The target is a STAS domain-containing protein from Thiocapsa.

Target sequence: MFASRQILNLELEEVDELAIIRLPDSQLTRLERDGFKTEMINIIGRGYRFFILDLSAVRFIDISALGAILSLLNTIGPNGRMVVCGLNHLLEDVFRLTNLNRVIEIQPDLAHARQALQAD

Starting nanobody: DVQLVESGGGLVQPGGSLRLSCAYSGSTYNKIIMDWYRQAPGKERELVAGIPAGPNIPADSTNYADSVKGRFTISRDSAKNTVYLQMNSLKPEDTAVYYCNAQYLRGDDLPRYWGQGTQVTVSS

Computed backbone of the complex, before any changes:
Amino acid sequence: MFASRQILNLELEEVDELAIIRLPDSQLTRLERDGFKTEMINIIGRGYRFFILDLSAVRFIDISALGAILSLLNTIGPNGRMVVCGLNHLLEDVFRLTNLNRVIEIQPDLAHARQALQAD
Amino acid sequence: DVQLVESGGGLVQPGGSLRLSCAYSGSTYNKIIMDWYRQAPGKERELVAGIPAGPNIPADSTNYADSVKGRFTISRDSAKNTVYLQMNSLKPEDTAVYYCNAQYLRGDDLPRYWGQGTQVTVSS
Repeated sequence: MFASRQILNLELEEVDELAIIRLPDSQLTRLERDGFKTEMINIIGRGYRFFILDLSAVRFIDISALGAILSLLNTIGPNGRMVVCGLNHLLEDVFRLTNLNRVIEIQPDLAHARQALQAD
Repeated sequence: DVQLVESGGGLVQPGGSLRLSCAYSGSTYNKIIMDWYRQAPGKERELVAGIPAGPNIPADSTNYADSVKGRFTISRDSAKNTVYLQMNSLKPEDTAVYYCNAQYLRGDDLPRYWGQGTQVTVSS
């Protein structure tokens, strides 16, 4: 029942081969993880090459959700590109402590994320 | 699964140079964090230099220990699946076993792998 709620809450904007995904919820935890993964896998399957994951509304994230983000990066594969943006200071520290900042491209906000993908 | 092979260690005089190599294999993904660590006799293993997983990762992910800044340079040749540590102006305190460490993206995890190490000895 609740897994479907995350599918309904993701905000998707499309620009050519780019998908911009905004999470409107303040939490991304074990409770939201499976719905988030399912919807993201559906989006990835639509044939985009570039992804921006906008976490600017997210205030709290747990280890389970970090694993979900890593699995999405793995699903996108070497020929795709994902940029995460909008991390608050707490989330920045979590990404640094887990080395996600060394495997995932991170930008301060959506504008910088768009810019980084255009410079390619 | 993932295999790391260090080479390039040896005996060198103070002020000399060495280049260490770490060849990696066993993964189909190119998102690999590569670090060099060292362990001197009687000391704990310490980070020497690290390089981020790929070309679009910010430059501030490249780290050097303060004791080696300006003397050591880490670099990657992705076509050869090799990471290098160029060590210049070597000092006796650089004497250690140098270890290559990798983290590979595997599903929902970043497992760590270690090489067996290569000895660097700086002695007059």

All structures and binding outcomes here were predicted by computation, and none came from an experiment.

The first design changed Asn56 to Arg and Ile57 to Tyr in the binder's CDR2 (numbering runs sequentially along each chain). Asn56 had only grazed target Arg81 and Glu105, while Ile57 lay against Arg102, Val103 and Ile104. The pair was computed to be favorable and became the current lead. Arg56 formed a salt bridge with target Asp120, despite lying against the like-charged Arg81. Tyr57 kept the old packing, reached Glu105 and hydrogen-bonded to the Val103 backbone. Either new polar contact could have helped.

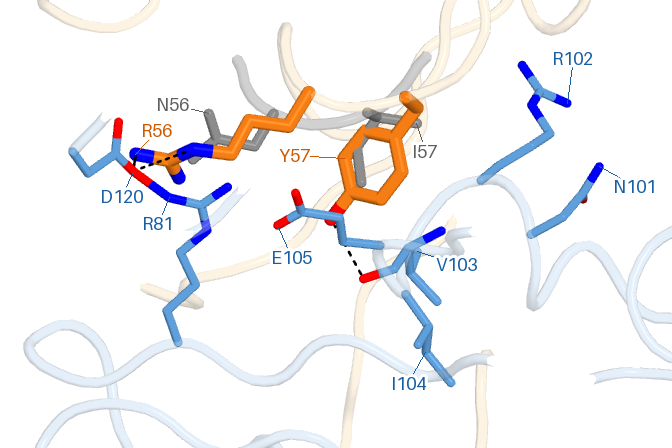
Asn56 to Arg and Ile57 to Tyr, with old side chains gray, new ones orange and target residues, including Arg81, Val103 and Asp120, blue. Dashes in these pictures mark polar contacts in a single prediction; only those that persist from model to model count as bonds in the text.

Next came Arg56 to Asn, at the residue paired with target Asp120, and Gln103 to Met in CDR3, where the glutamine had hydrogen-bonded to target Asn99. This design was less likely to bind, by the model. Asn56 lay against target Gly77 and Pro78, Met103 made only glancing contact, and the binder shifted, losing its backbone hydrogen bonds to target Arg102. Removing two polar anchors together may have unsettled it.

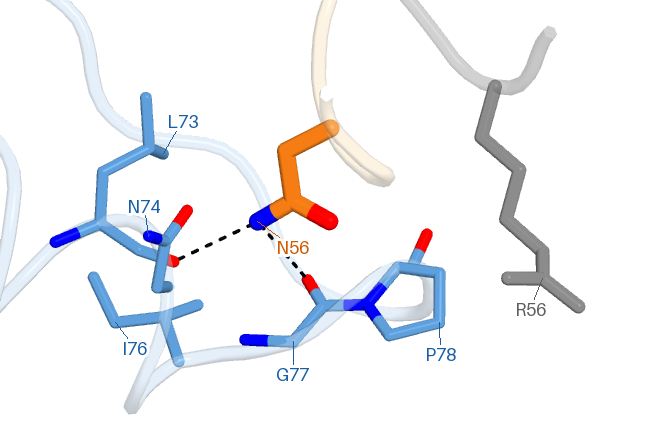
Arg56 to Asn near target Gly77 and Pro78, with the old binder overlaid on the new pose.

The following design combined Ile32 to Leu and Ile33 to Leu in CDR1 with Tyr57 to Arg. Ile32 had no stable partner, Ile33 touched target Asn99, Arg102 and Val103, and Tyr57 covered target Arg102 through Glu105. The combination was predicted to be very harmful. No reliable complex emerged, so there were no new contacts to explain why.

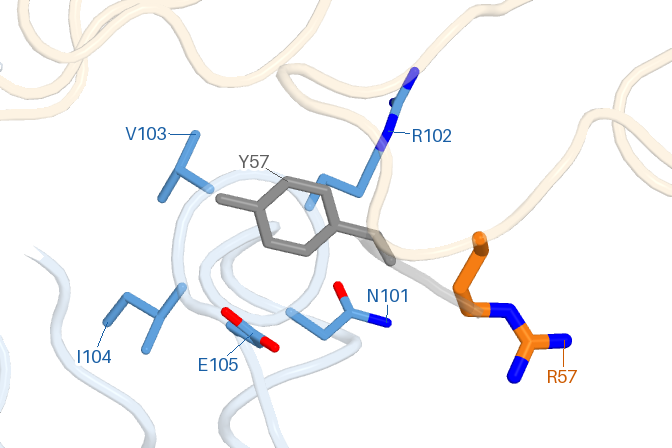
Tyr57 to Arg, overlaid on the earlier pose beside target Asn101 through Glu105.

Tyr57 to Arg was then paired with Leu110 to Phe in CDR3, where the leucine had rested on target Asn99 and Val103. By the model, binding became far less likely, and the binder could not be placed with confidence. Perhaps the existing arrangement could not absorb both the loss of the tyrosine and a bulkier CDR3 residue.

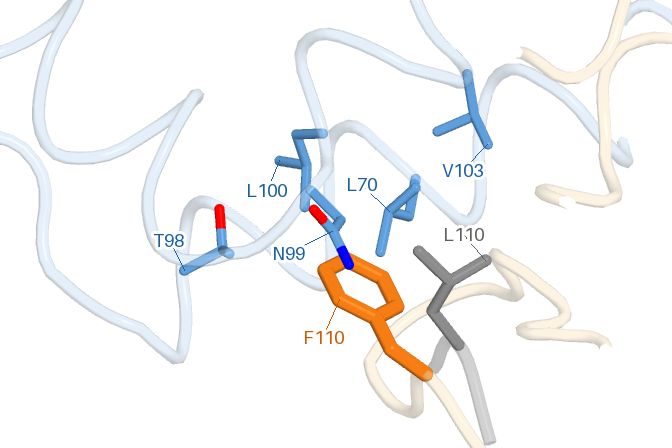
Leu110 to Phe, overlaid on the earlier pose near target Leu70, Asn99 and Val103.

Another design joined Tyr57 to Arg with Pro55 to Leu, at a CDR2 position lacking a steady contact. It was computed to be unfavorable. Leu55 found no partner, Arg57 merely brushed target Arg81, and binder Arg56 lost its salt bridge. CDR2 apparently gave up its hold without gaining another.

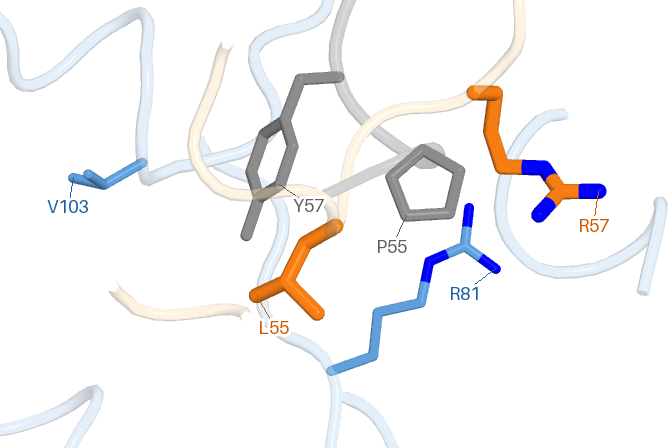
Pro55 to Leu and Tyr57 to Arg near target Arg81 and Val103, with the old binder overlaid on the new pose.

Ile33 to Leu returned alongside Gly50 to Ile in CDR2. Both old residues met target Arg102, the glycine only faintly. The pair was predicted to be harmful and gave no dependable structure. A branched side chain replacing glycine may have crowded that arginine.

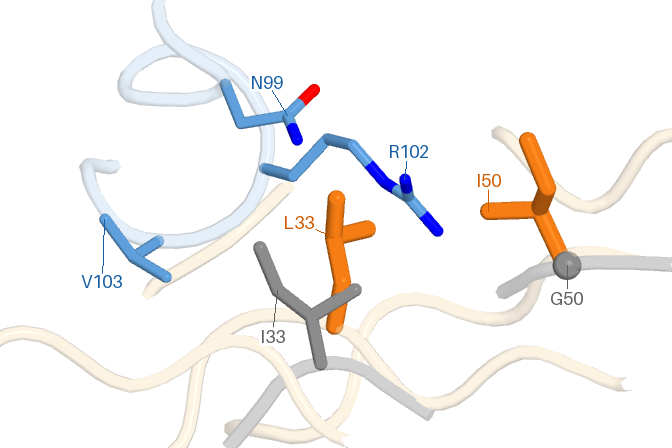
Ile33 to Leu and Gly50 to Ile, overlaid on the earlier pose by target Asn99, Arg102 and Val103.

In CDR3, Leu105 to Arg was tried with Asp108 to Leu. Leu105 had sat on target Leu70, Leu73 and Asn74, and Asp108 against Gly67 of the same helix. The result was computed to be strongly unfavorable, with no trustworthy placement of the binder. Putting a charge onto a leucine patch was a plausible cause, though losing the aspartate could also have mattered.

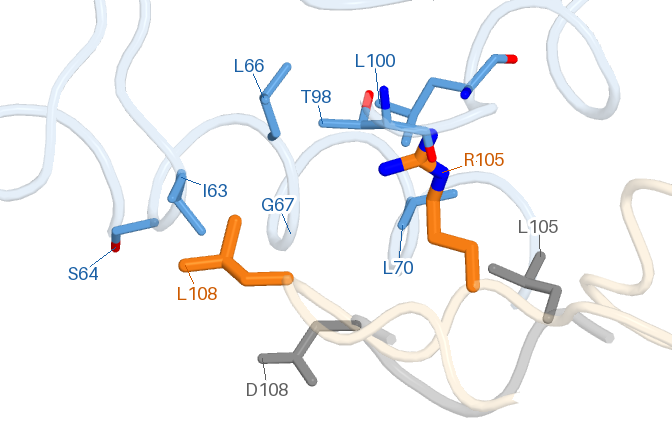
Leu105 to Arg and Asp108 to Leu, overlaid on the earlier pose near target Ile63, Gly67 and Leu70.

The next design made three substitutions: Pro52 to Ala, Tyr57 to Arg and Leu110 to Phe. Pro52, in CDR2, had leaned on target Arg102, and the other two also touched the stretch from Asn99 to Glu105. This set was predicted to be helpful and became the current lead. The binder moved, giving up backbone hydrogen bonds to target Arg102. Phe110 settled among target Ile63, Leu66, Gly67, Thr98 and Leu100, a largely nonpolar surface suited to an aromatic ring. Arg57 met target Leu73, binder Pro55 reached target Val103 through Glu105, and Ala52 touched little. The other two substitutions had fared badly without Ala52, so removing the proline probably let the loop adopt an arrangement that accommodated them.

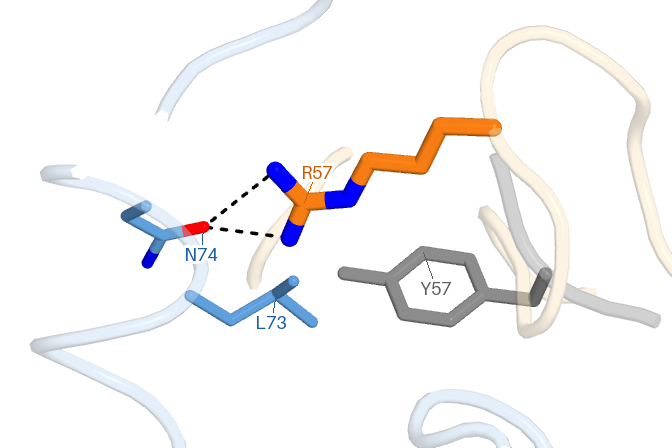
Tyr57 to Arg near target Leu73 and Asn74, with the old binder overlaid on the new pose.

On that background, Asn30 to Ile in CDR1 accompanied Gln103 to Met. Asn30 had no lasting contact, while Gln103 hydrogen-bonded to target Asn99 and the Thr98 backbone. The model rated this design more likely to bind, and both substitutions were kept. Ile30 only skimmed target Asn74, and Met103 skimmed Thr98 through Leu100. Elsewhere some contacts were lost, but binder Ile32, Ile33 and Leu105 gained packing on target Leu70, Arg102 and Asn74, respectively. The benefit may have been indirect, and Met103's earlier showing suggested that context mattered.

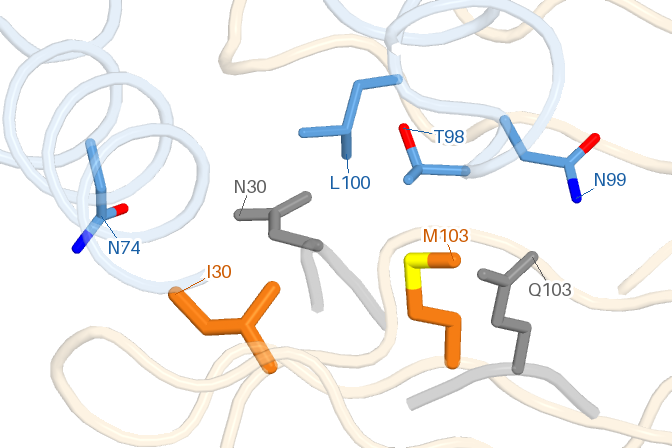
Asn30 to Ile and Gln103 to Met with target Asn74 and Thr98 through Leu100.

Ala53 to Asp, Arg57 to Pro and Arg112 to Asp followed. In CDR2, Ala53 had no regular partner and Arg57 now hydrogen-bonded to the target Gly80 backbone, while Arg112 of CDR3 sat near target Arg102. Together they were computed to be unfavorable. None of the new residues made firm contact, and framework Asn63 lost its hydrogen bond to target Arg102. The missing hydrogen bonds may have outweighed any relief from charge repulsion.

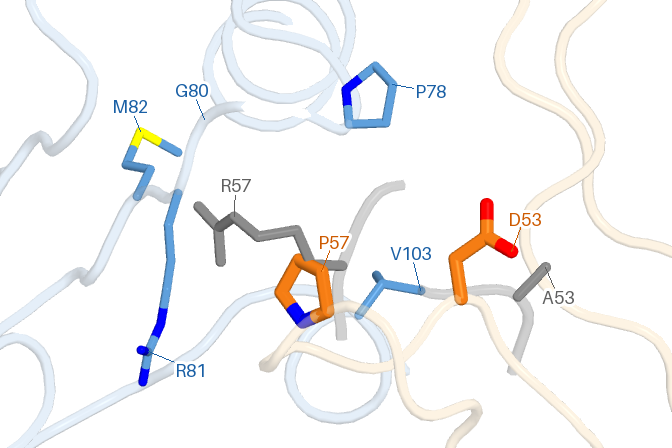
Ala53 to Asp and Arg57 to Pro near target Pro78, Gly80 and Val103.

Then came Ile33 to Tyr and Asp35 to Val in CDR1, with Gly107 to Leu in CDR3. Ile33 had touched target Asn99, Arg102 and Val103, Asp35 formed a salt bridge with Arg102, and Gly107 grazed Ser71. Binding was much less likely, by the model, and no credible complex was found. Losing the arginine's charge partner was a reasonable suspect, as was the added bulk.

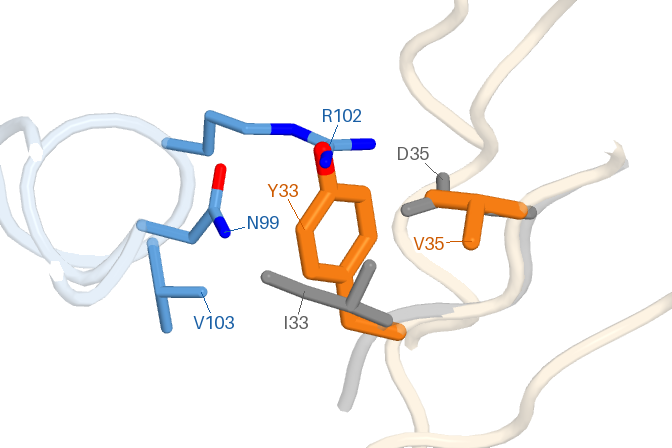
Ile33 to Tyr and Asp35 to Val, overlaid on the earlier pose by target Asn99, Arg102 and Val103.

Ala52 to Trp and Arg57 to Trp replaced residues that touched target Arg102 and the Gly80 backbone, respectively. They were predicted to be harmful. Trp52 lay on target Arg102 and Val103 and bonded to the Arg102 backbone, while Trp57 met Pro78. However, binder Asn63 lost its hydrogen bond and Ile32 left target Leu70, suggesting that the large rings displaced useful contacts.

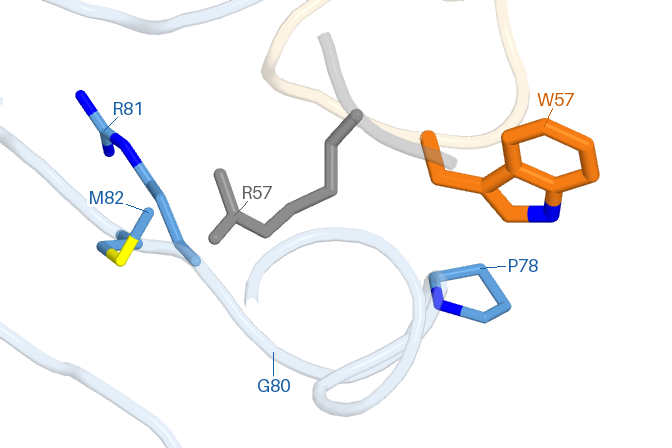
Arg57 to Trp beside target Pro78, Gly80 and Arg81.

A further design carried Lys31 to Leu, Ile33 to Leu and Pro55 to Leu. Lys31 of CDR1 had no consistent contact, Ile33 touched target Asn99, Arg102 and Val103, and Pro55 by now only brushed Val103. It was computed to be favorable and became the current lead. Leu31 stayed unengaged and Leu33 kept only Arg102, but Leu55 nestled against target Leu73, Asn74 and Val103, and binder Arg56 also reached Val103. Covering that mostly nonpolar patch was a likely, though not isolated, source of the gain. Leu55 had found nothing there before the binder moved.

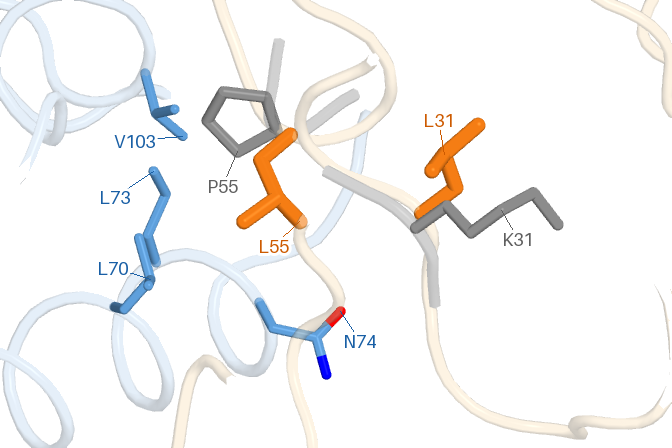
Lys31 to Leu and Pro55 to Leu with target Leu73, Asn74 and Val103.

Leu55 to Ile, on that patch, was tested with Gly107 to Leu, next to target Ser71. The model made this pair less likely to bind. Ile55 kept the same partners and Leu107 added a backbone hydrogen bond to Ser71, so the contacts did not explain the result.

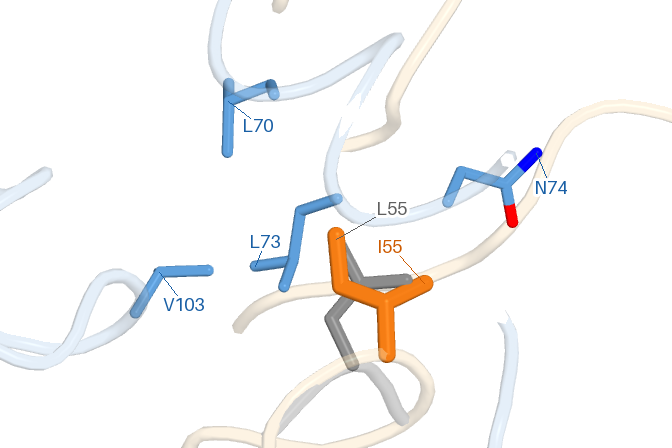
Leu55 to Ile among target Leu70, Leu73, Asn74 and Val103.

Arg56 to Leu and Arg57 to Lys came next. Arg56 had rested on target Val103, while Arg57 no longer had a steady partner. The substitutions were predicted to be harmful. Leu56 moved onto target Leu73, Lys57 skimmed Pro78 and Arg81, and binder Leu55 slipped off target Val103. Uncovering that valine may have been the cost.

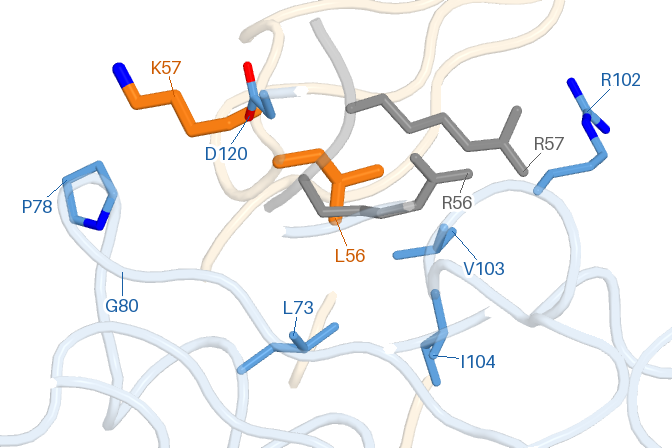
Arg56 to Leu and Arg57 to Lys near target Leu73, Pro78 and Val103.

Ile32 to Pro and Leu105 to Gln altered two residues lying on target Leu70, with Leu105 also touching Asn74. This design was computed to be highly unfavorable. Gln105 stayed on Leu70 and hydrogen-bonded to target Ser71 and Asn74, but Pro32 switched to Val103 and binder Leu55 lost Asn74. The new bonds probably could not make up for poorer hydrophobic cover, and proline may have distorted CDR1.

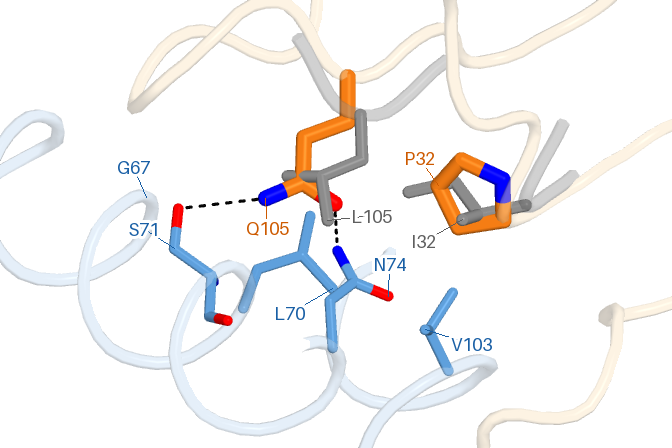
Ile32 to Pro and Leu105 to Gln with target Leu70, Ser71, Asn74 and Val103.

Asp108 to Met was combined with Phe110 to Val. Asp108 had formed salt bridges with target Arg33 and Lys37, and Phe110 covered target Ile63, Leu66, Gly67, Leu70 and Leu100. The pair was predicted to be harmful. Met108 lay against both basic residues without pairing their charges, Val110 reached only Leu70, and binder Leu55 and Arg56 lost target Val103. Both the missing charge and the smaller side chain could have contributed.

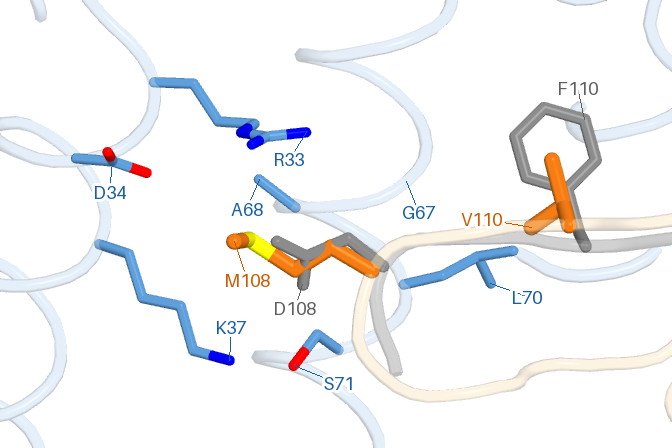
Asp108 to Met and Phe110 to Val near target Arg33, Lys37, Gly67 and Leu70.

The best design overall carried Asn30 to Ile, Lys31 to Leu, Ile33 to Leu, Pro52 to Ala, Pro55 to Leu, Asn56 to Arg, Ile57 to Arg, Gln103 to Met and Leu110 to Phe. By the model, it was far more likely to bind than the starting nanobody, and its interface was predicted with confidence.

Final sequence: DVQLVESGGGLVQPGGSLRLSCAYSGSTYILILMDWYRQAPGKERELVAGIAAGLRRPADSTNYADSVKGRFTISRDSAKNTVYLQMNSLKPEDTAVYYCNAMYLRGDDFPRYWGQGTQVTVSS

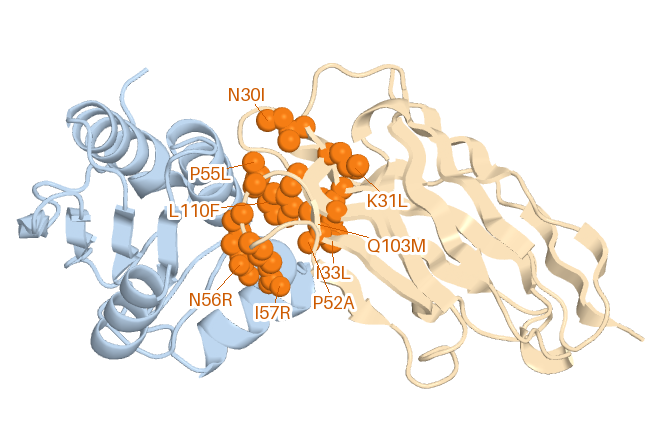
The whole final complex, with the target pale blue, the binder pale orange and side chains that differ from the start as orange spheres.

The predictions favored hydrophobic cover of the target helix spanning Ile63 to Asn74 and of nearby Leu100 and Val103. On the binder, that meant an aromatic ring at 110, leucines at 55 and 105, and isoleucine at 32, with a small alanine at 52 apparently permitting the arrangement. They also favored partners for the target's basic residues: Asp108 for Arg33 and Lys37, and Asp35, supported by Asn63 and an aliphatic residue at 33, for Arg102. Binder Arg56 added packing on target Val103.

The predictions disfavored designs that replaced either aspartate with a nonpolar residue, made 105 polar or charged, shrank 110 to valine, put proline at 32, or brought bulky residues to 33, 50 or 52. Those substitutions all came in combinations, so each warning is tentative, and several others that first appeared in losing designs were later kept in a different context.